The target is a DUF5675 domain-containing protein from an uncultured Caudovirales phage: MMIEMIRDMSLSYCTLGRIIINGKTFFTIERPWIPDAQAIGGRKGVSCIPLGEYRLDRHNGEAFQKVWALVNPSLGVYHLPQDVPTLQKPFARTACLIHPANFAHELRGCIAPGKNRAQDGAKQWMVSRSRDAVNEIRTLIGSALDVRITITDFQQRKTNELRIP

The starting antibody Fv, with heavy (HC) and light (LC) chains each numbered sequentially: VH: EVQLVESGGGLVQPGGSLRLSCAASEFTFDDYNFSWVRQAPGKGLEWVSVIYVGDVTYYADSVKGRFTISRDNSKNTLYLQMNSLRAEDTGVYYCARAEVSIFFYWGQGTLVTVSS VL: DIQMTQSPSSLSASVGDRVTITCQASQDVVEKLNWYQQKPGKAPKLLIFDIDTLRTGVPSRFSASGSGTDFTFTISSLQPEDIATYYCHQSFKGLQTFGQGTRLEIK

Predicted complex (target, then binder):
Amino acid sequence: MMIEMIRDMSLSYCTLGRIIINGKTFFTIERPWIPDAQAIGGRKGVSCIPLGEYRLDRHNGEAFQKVWALVNPSLGVYHLPQDVPTLQKPFARTACLIHPANFAHELRGCIAPGKNRAQDGAKQWMVSRSRDAVNEIRTLIGSALDVRITITDFQQRKTNELRIP
Amino acid sequence: EVQLVESGGGLVQPGGSLRLSCAASEFTFDDYNFSWVRQAPGKGLEWVSVIYVGDVTYYADSVKGRFTISRDNSKNTLYLQMNSLRAEDTGVYYCARAEVSIFFYWGQGTLVTVSS
Amino acid sequence: DIQMTQSPSSLSASVGDRVTITCQASQDVVEKLNWYQQKPGKAPKLLIFDIDTLRTGVPSRFSASGSGTDFTFTISSLQPEDIATYYCHQSFKGLQTFGQGTRLEIK
Repeated sequence: MMIEMIRDMSLSYCTLGRIIINGKTFFTIERPWIPDAQAIGGRKGVSCIPLGEYRLDRHNGEAFQKVWALVNPSLGVYHLPQDVPTLQKPFARTACLIHPANFAHELRGCIAPGKNRAQDGAKQWMVSRSRDAVNEIRTLIGSALDVRITITDFQQRKTNELRIP
Repeated sequence: EVQLVESGGGLVQPGGSLRLSCAASEFTFDDYNFSWVRQAPGKGLEWVSVIYVGDVTYYADSVKGRFTISRDNSKNTLYLQMNSLRAEDTGVYYCARAEVSIFFYWGQGTLVTVSS
Repeated sequence: DIQMTQSPSSLSASVGDRVTITCQASQDVVEKLNWYQQKPGKAPKLLIFDIDTLRTGVPSRFSASGSGTDFTFTISSLQPEDIATYYCHQSFKGLQTFGQGTRLEIK
């Protein structure tokens, strides 16, 4: 199964996009892309993850159960801390999940899907009905094995290389 | 196991200042969001402040301009600087580690008493 | 600010009773509604988050439901160790708020 995610707007405080599964669209919010010369996966904790293709691993953690982690070690993105080679531990991204949330500042590199995209009273971008979106994504993925997601940005093709060190 | 231990509480006069500390252990401190939550004697819980990864902060209106939340990642320590203290600031102050904005782990609290 | 109104403020029940506590928000909390238990002299503990998700290790007698502005917390069969004060908590807006609490006692 191949899932498409498209980032369509980059702001100083967030990244807006959408996930497309079987013709069904879900809005997304992430952290902004913040590069780090020592970390191919972006600045730990405050950046979204790089564009590219990821494997989806099923994830059951304390806070989020029956969700998915995006994994691509060549982009510095791993599932669990124990999967990270010792020399990469200060720089690696781990537990970059698709999980419920509303605002970019609530995330540590994760992707928050939503059924709606809106601005709050302070004009900050958010997604809403995020729990519903995760439940529907869970139904659409079902028991599928070998699930992959491709993250692209349609502005990426024109200007993105100027932002990657 | 995740441990959060508050300290720095005590007796202080109105208008005084106090700095609370929350020492964290058994996890990667830099990766998490933290809040201070207080409880006046015999009263309910009141959220005070939050600091997110990347040091974005928010404050309850009752403390805004008087309190400052901060952290020192090299010391795995969260702080609450409390200035211009008032009698209504009296209570037990808890630090909490949040996932998103959900308080999964709490310290045992430190008592702050503001009285003449 | 989103105000959270809990009801009742106190409650007495017998062991084995079904206990229901309600929480009403002044505006939609966008599924960001959590429940905490606090025993006397102790720190609060998270029981339920995101409306109805049980924290790992919380007994199945605890449950919750609701949507929009109206939320319900239930203990299906009250046990002696459930003596505590219970709080709802909205965590949607940057300014977070708790309900005023419901003190639960055993008859």

All structures and binding outcomes here are computed predictions, not measurements.

Q: LC Lys32 hydrogen-bonds to target Asn102 and forms a salt bridge with target Glu106, while LC Ile51 grazes target Arg131. What do LC Lys32Asn and Ile51Thr do together?

A: The score is essentially unchanged, and the parent stays. LC Asn32 keeps the hydrogen bond without the salt bridge, and LC Thr51 makes no lasting contact.

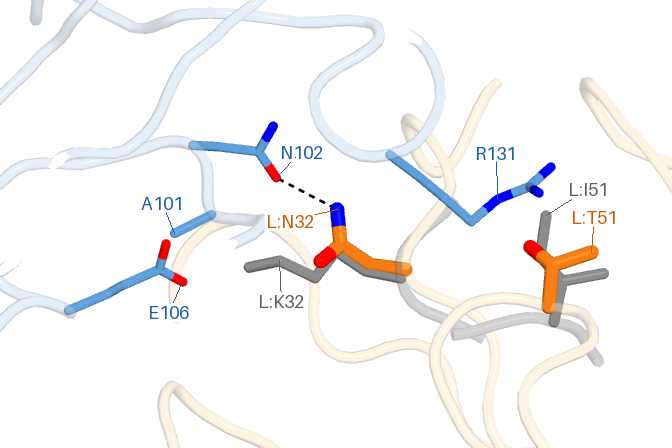
LC Lys32Asn and Ile51Thr (old side chains gray, new orange) with target Asn102, Glu106 and Arg131 (blue). Throughout, dashed lines are the polar contacts of just the one model drawn; only those that persist from model to model count as bonds in the text.

Q: HC Tyr32 brushes target Arg108, and HC Tyr52 rests against target His105 and Glu106. What about HC Tyr32Gln with Tyr52Asp?

A: This variant is far inferior by the score and cannot be placed reliably on the target. Swapping a ring for a negative charge beside target Glu106 may be responsible, though neither mutation is tried alone.

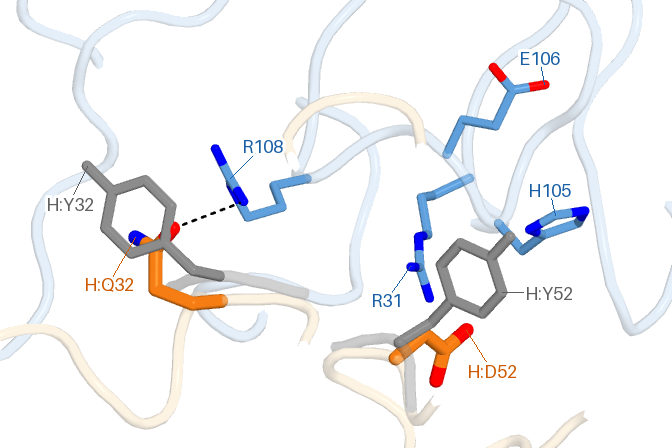
HC Tyr32Gln and Tyr52Asp with target His105, Glu106 and Arg108.

Q: HC Tyr58 lightly touches target His105 and Gln124. How does HC Tyr58Leu fare?

A: A weaker binder is expected. Leucine makes no stable contact, and LC Lys32 loses its hydrogen bond to target Asn102. Despite gains elsewhere, tyrosine's reach seems to matter.

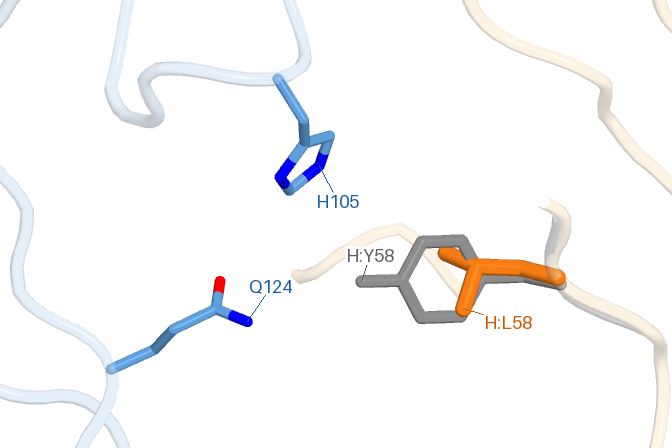
HC Tyr58Leu with target His105 and Gln124.

Q: HC Val53 lies against target Gly45 and Arg108, its backbone hydrogen-bonded to target Arg31. LC Lys93 has no persistent contact. What follows from HC Val53Thr with LC Lys93Gly?

A: The pair is superior by the score, and both mutations enter the parent. Threonine, shaped like valine but bearing a hydroxyl, adds hydrogen bonds to target Arg31 and the Gly45 backbone. These plausibly help, although the glycine, skimming target Phe103, may contribute.

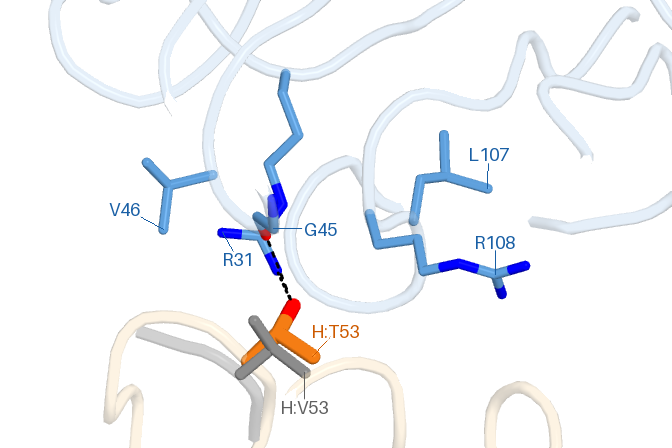
HC Val53Thr with target Arg31, Gly45 and Arg108.

Q: HC Asp31 leans on target Arg108, and HC Thr53 bonds to target Arg31 and Gly45. What happens with HC Asp31Ser and Thr53Pro?

A: We expect weaker binding. Proline retains only the backbone bond to target Arg31, and serine just grazes target Lys44, Gly45 and Arg108. Losing either the threonine hydroxyl or the acid near these basic residues could explain it.

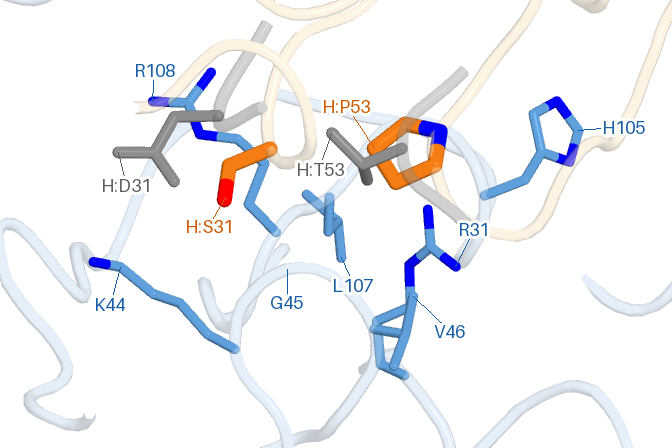
HC Asp31Ser and Thr53Pro with target Arg31, Lys44, Gly45 and Arg108.

Q: LC Asp52 forms a salt bridge with target Arg131, and LC Gly93 skims target Phe103. What of LC Asp52Arg with Gly93Phe?

A: By the score, the result is inferior. Phenylalanine meets target Phe103, His105, Ala122 and Gln124, but the new arginine finds no partner. Reversing the charge beside target Arg131 may hurt, even though LC Asp50 takes over the salt bridge.

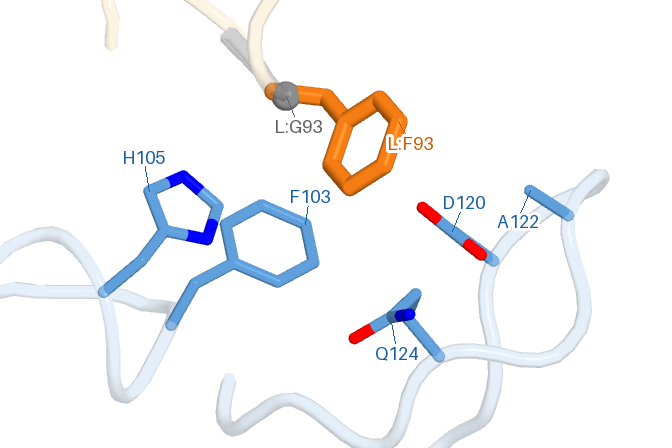
LC Gly93Phe with target Phe103, His105, Ala122 and Gln124.

Q: HC Ser101 just reaches target Glu106, and HC Phe104 sits against target Glu62 and Ala63. Where do HC Ser101Leu and Phe104Ala lead?

A: They give a far inferior score and no dependable binding arrangement. Crowding from leucine or the missing ring could each unsettle the CDR-H3 loop.

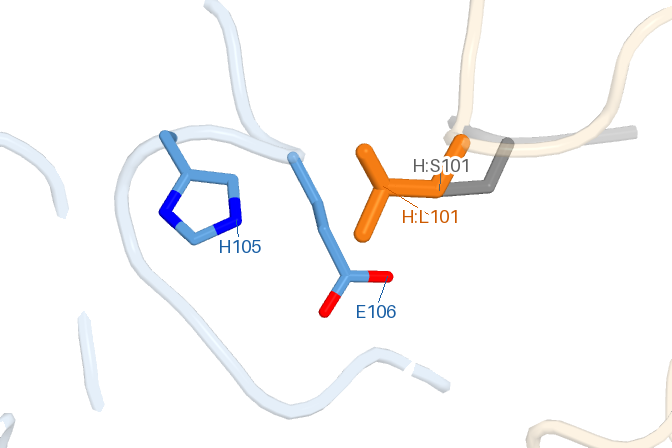
HC Ser101Leu with target His105 and Glu106.

Q: HC Gly54 grazes target Val46, while HC Phe104 covers target Glu62 and Ala63. How do HC Gly54Asp and Phe104Leu compare with the parent?

A: The variant is expected to be a much weaker binder. Aspartate gains a salt bridge to target Arg31, but HC Thr53 loses its backbone bond there, and leucine hardly reaches the ring's former partners. Either loss could outweigh the new charge pair.

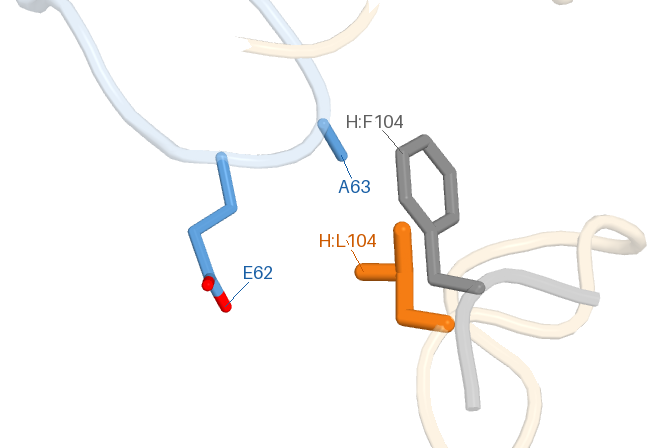
HC Phe104Leu with target Glu62 and Ala63.

Q: HC Gly54 sits by target Val46, and LC Asp52 pairs with target Arg131. What if we make HC Gly54Ala and LC Asp52Ala?

A: Predicted binding is much weaker. LC Asp50 again inherits the salt bridge, and HC Thr53 loses its hydrogen bonds to target Arg31. Both replacements of HC Gly54 disturb this neighbor, suggesting the loop needs glycine's flexibility, though neither is tested alone.

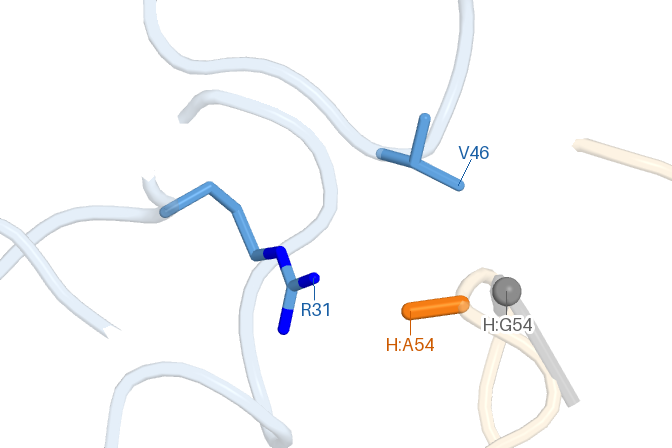
HC Gly54Ala with target Arg31 and Val46.

Q: HC Asn33 and LC Ser91 each make glancing contact with target Glu106. What comes of HC Asn33Asp with LC Ser91Lys?

A: A stronger binder is expected, and both mutations carry forward. Lysine lies along target Glu106, forms a salt bridge with it and hydrogen-bonds to target His105. The aspartate has no regular contact, so lysine is the likelier contributor, though the two are not separated.

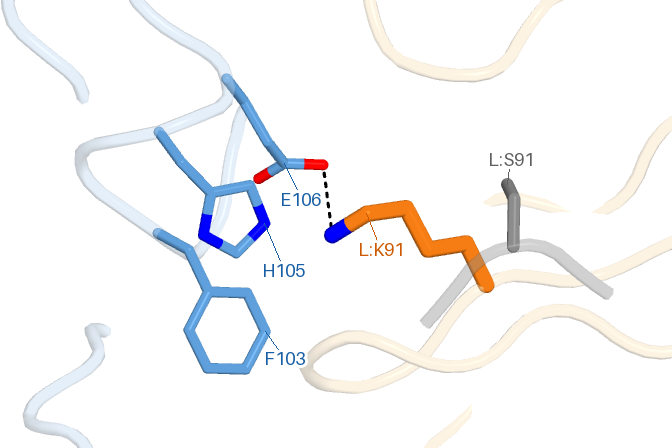
LC Ser91Lys with target Phe103, His105 and Glu106.

Q: LC Gly93 now brushes target Phe103, His105 and Asp120. What does LC Gly93Trp do?

A: It is inferior by the score. Tryptophan contacts target Phe103, Asp120, Gly121 and Met126, but LC Phe92 loses target Asp120 and Met126, and HC Tyr58 loses a hydrogen bond to target Gln124. Bulk here apparently displaces useful neighbors, and may also have hurt the phenylalanine variant.

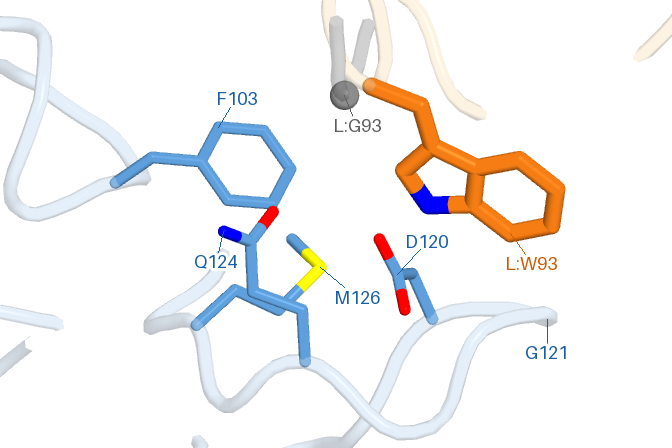
LC Gly93Trp with target Phe103, Asp120, Gly121 and Met126.

Q: LC Lys32 still forms a salt bridge with target Glu106. What about LC Lys32Asn alone?

A: This variant is superior by the score and becomes the parent. Asparagine hydrogen-bonds to target Asn102, and HC Arg97 gains a salt bridge to target Glu62. With LC Lys91 serving target Glu106, a second lysine may be redundant. The earlier, neutral attempt lacked LC Lys91 and also carried LC Ile51Thr, so context may explain the difference.

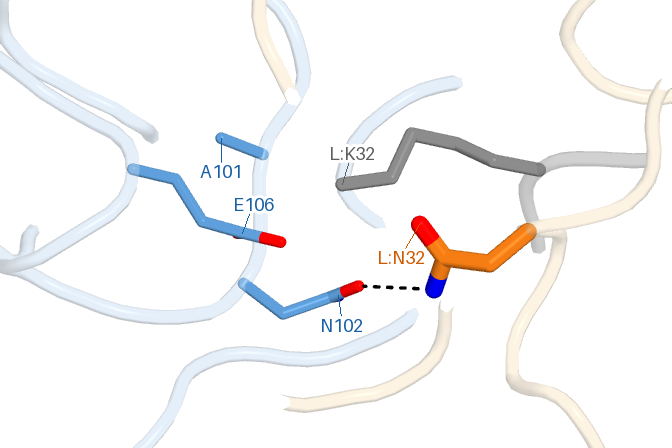
LC Lys32Asn with target Ala101, Asn102 and Glu106.

Q: HC Tyr58 rests on target His105. LC Glu31 lies against target Arg131 and hydrogen-bonds to its backbone, close to the like-charged target Asp132. How do HC Tyr58Gln and LC Glu31His fare?

A: The score marks them as far inferior. Histidine removes the like charge but loses the hydrogen bond. Glutamine scarcely reaches target His105, and HC Val56 loses that contact. As with leucine, removing the tyrosine may be part of the cost.

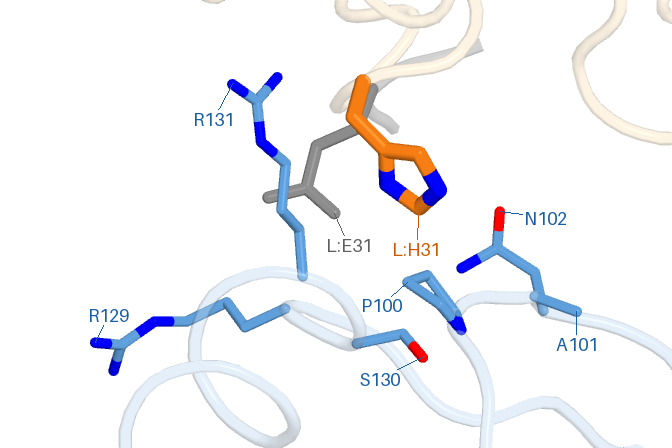
LC Glu31His with target Arg129, Ser130 and Arg131.

Q: HC Arg97 pairs with target Glu62. What does HC Arg97Thr change?

A: The variant is expected to bind more weakly, so the parent stays. Short, uncharged threonine holds no contact, and a salt bridge gained between HC Glu99 and target Arg108 apparently does not compensate.

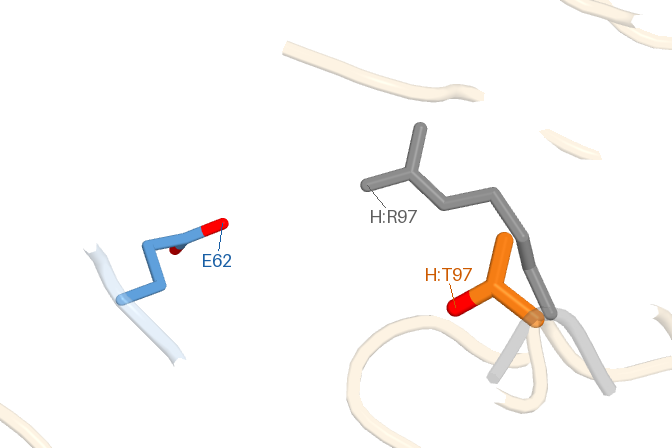
HC Arg97Thr with target Glu62.

The best design, far superior to the start by the score, carries HC Asn33Asp and Val53Thr with LC Lys32Asn, Ser91Lys and Lys93Gly: VH: EVQLVESGGGLVQPGGSLRLSCAASEFTFDDYDFSWVRQAPGKGLEWVSVIYTGDVTYYADSVKGRFTISRDNSKNTLYLQMNSLRAEDTGVYYCARAEVSIFFYWGQGTLVTVSS VL: DIQMTQSPSSLSASVGDRVTITCQASQDVVENLNWYQQKPGKAPKLLIFDIDTLRTGVPSRFSASGSGTDFTFTISSLQPEDIATYYCHQKFGGLQTFGQGTRLEIK

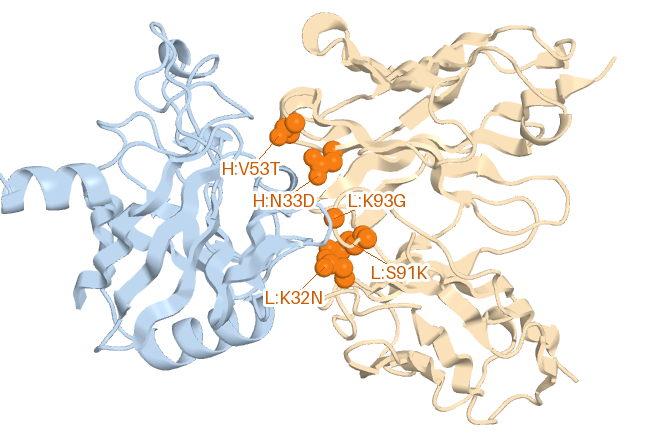
The final complex, with the target pale blue, the binder pale orange and changed side chains as orange spheres.

So what does this target want? The predictions favor aromatic HC Tyr52 and Tyr58 against target His105, HC Phe104 and Tyr105 at target Glu62, and LC Phe92 on target Phe103 and Met126, with HC Val100 against target Phe64 and Glu106. They favor complementary charges: HC Arg97 for target Glu62, and acidic LC Glu31 and Asp52 around target Arg131. Small polar side chains suit HC 53, facing target Arg31 and Gly45, and LC 32, facing target Asn102. Lysine at LC 91 belongs to a favored pair, although its salt bridge to target Glu106 is not among the final model's steady contacts.

The predictions argue against bulk at LC 93 and against shortening HC Tyr58 or Arg97. Less certainly, because those mutations come in pairs, they discourage replacing HC Gly54, shrinking HC Tyr52 or Phe104, and removing the acids beside target Arg131.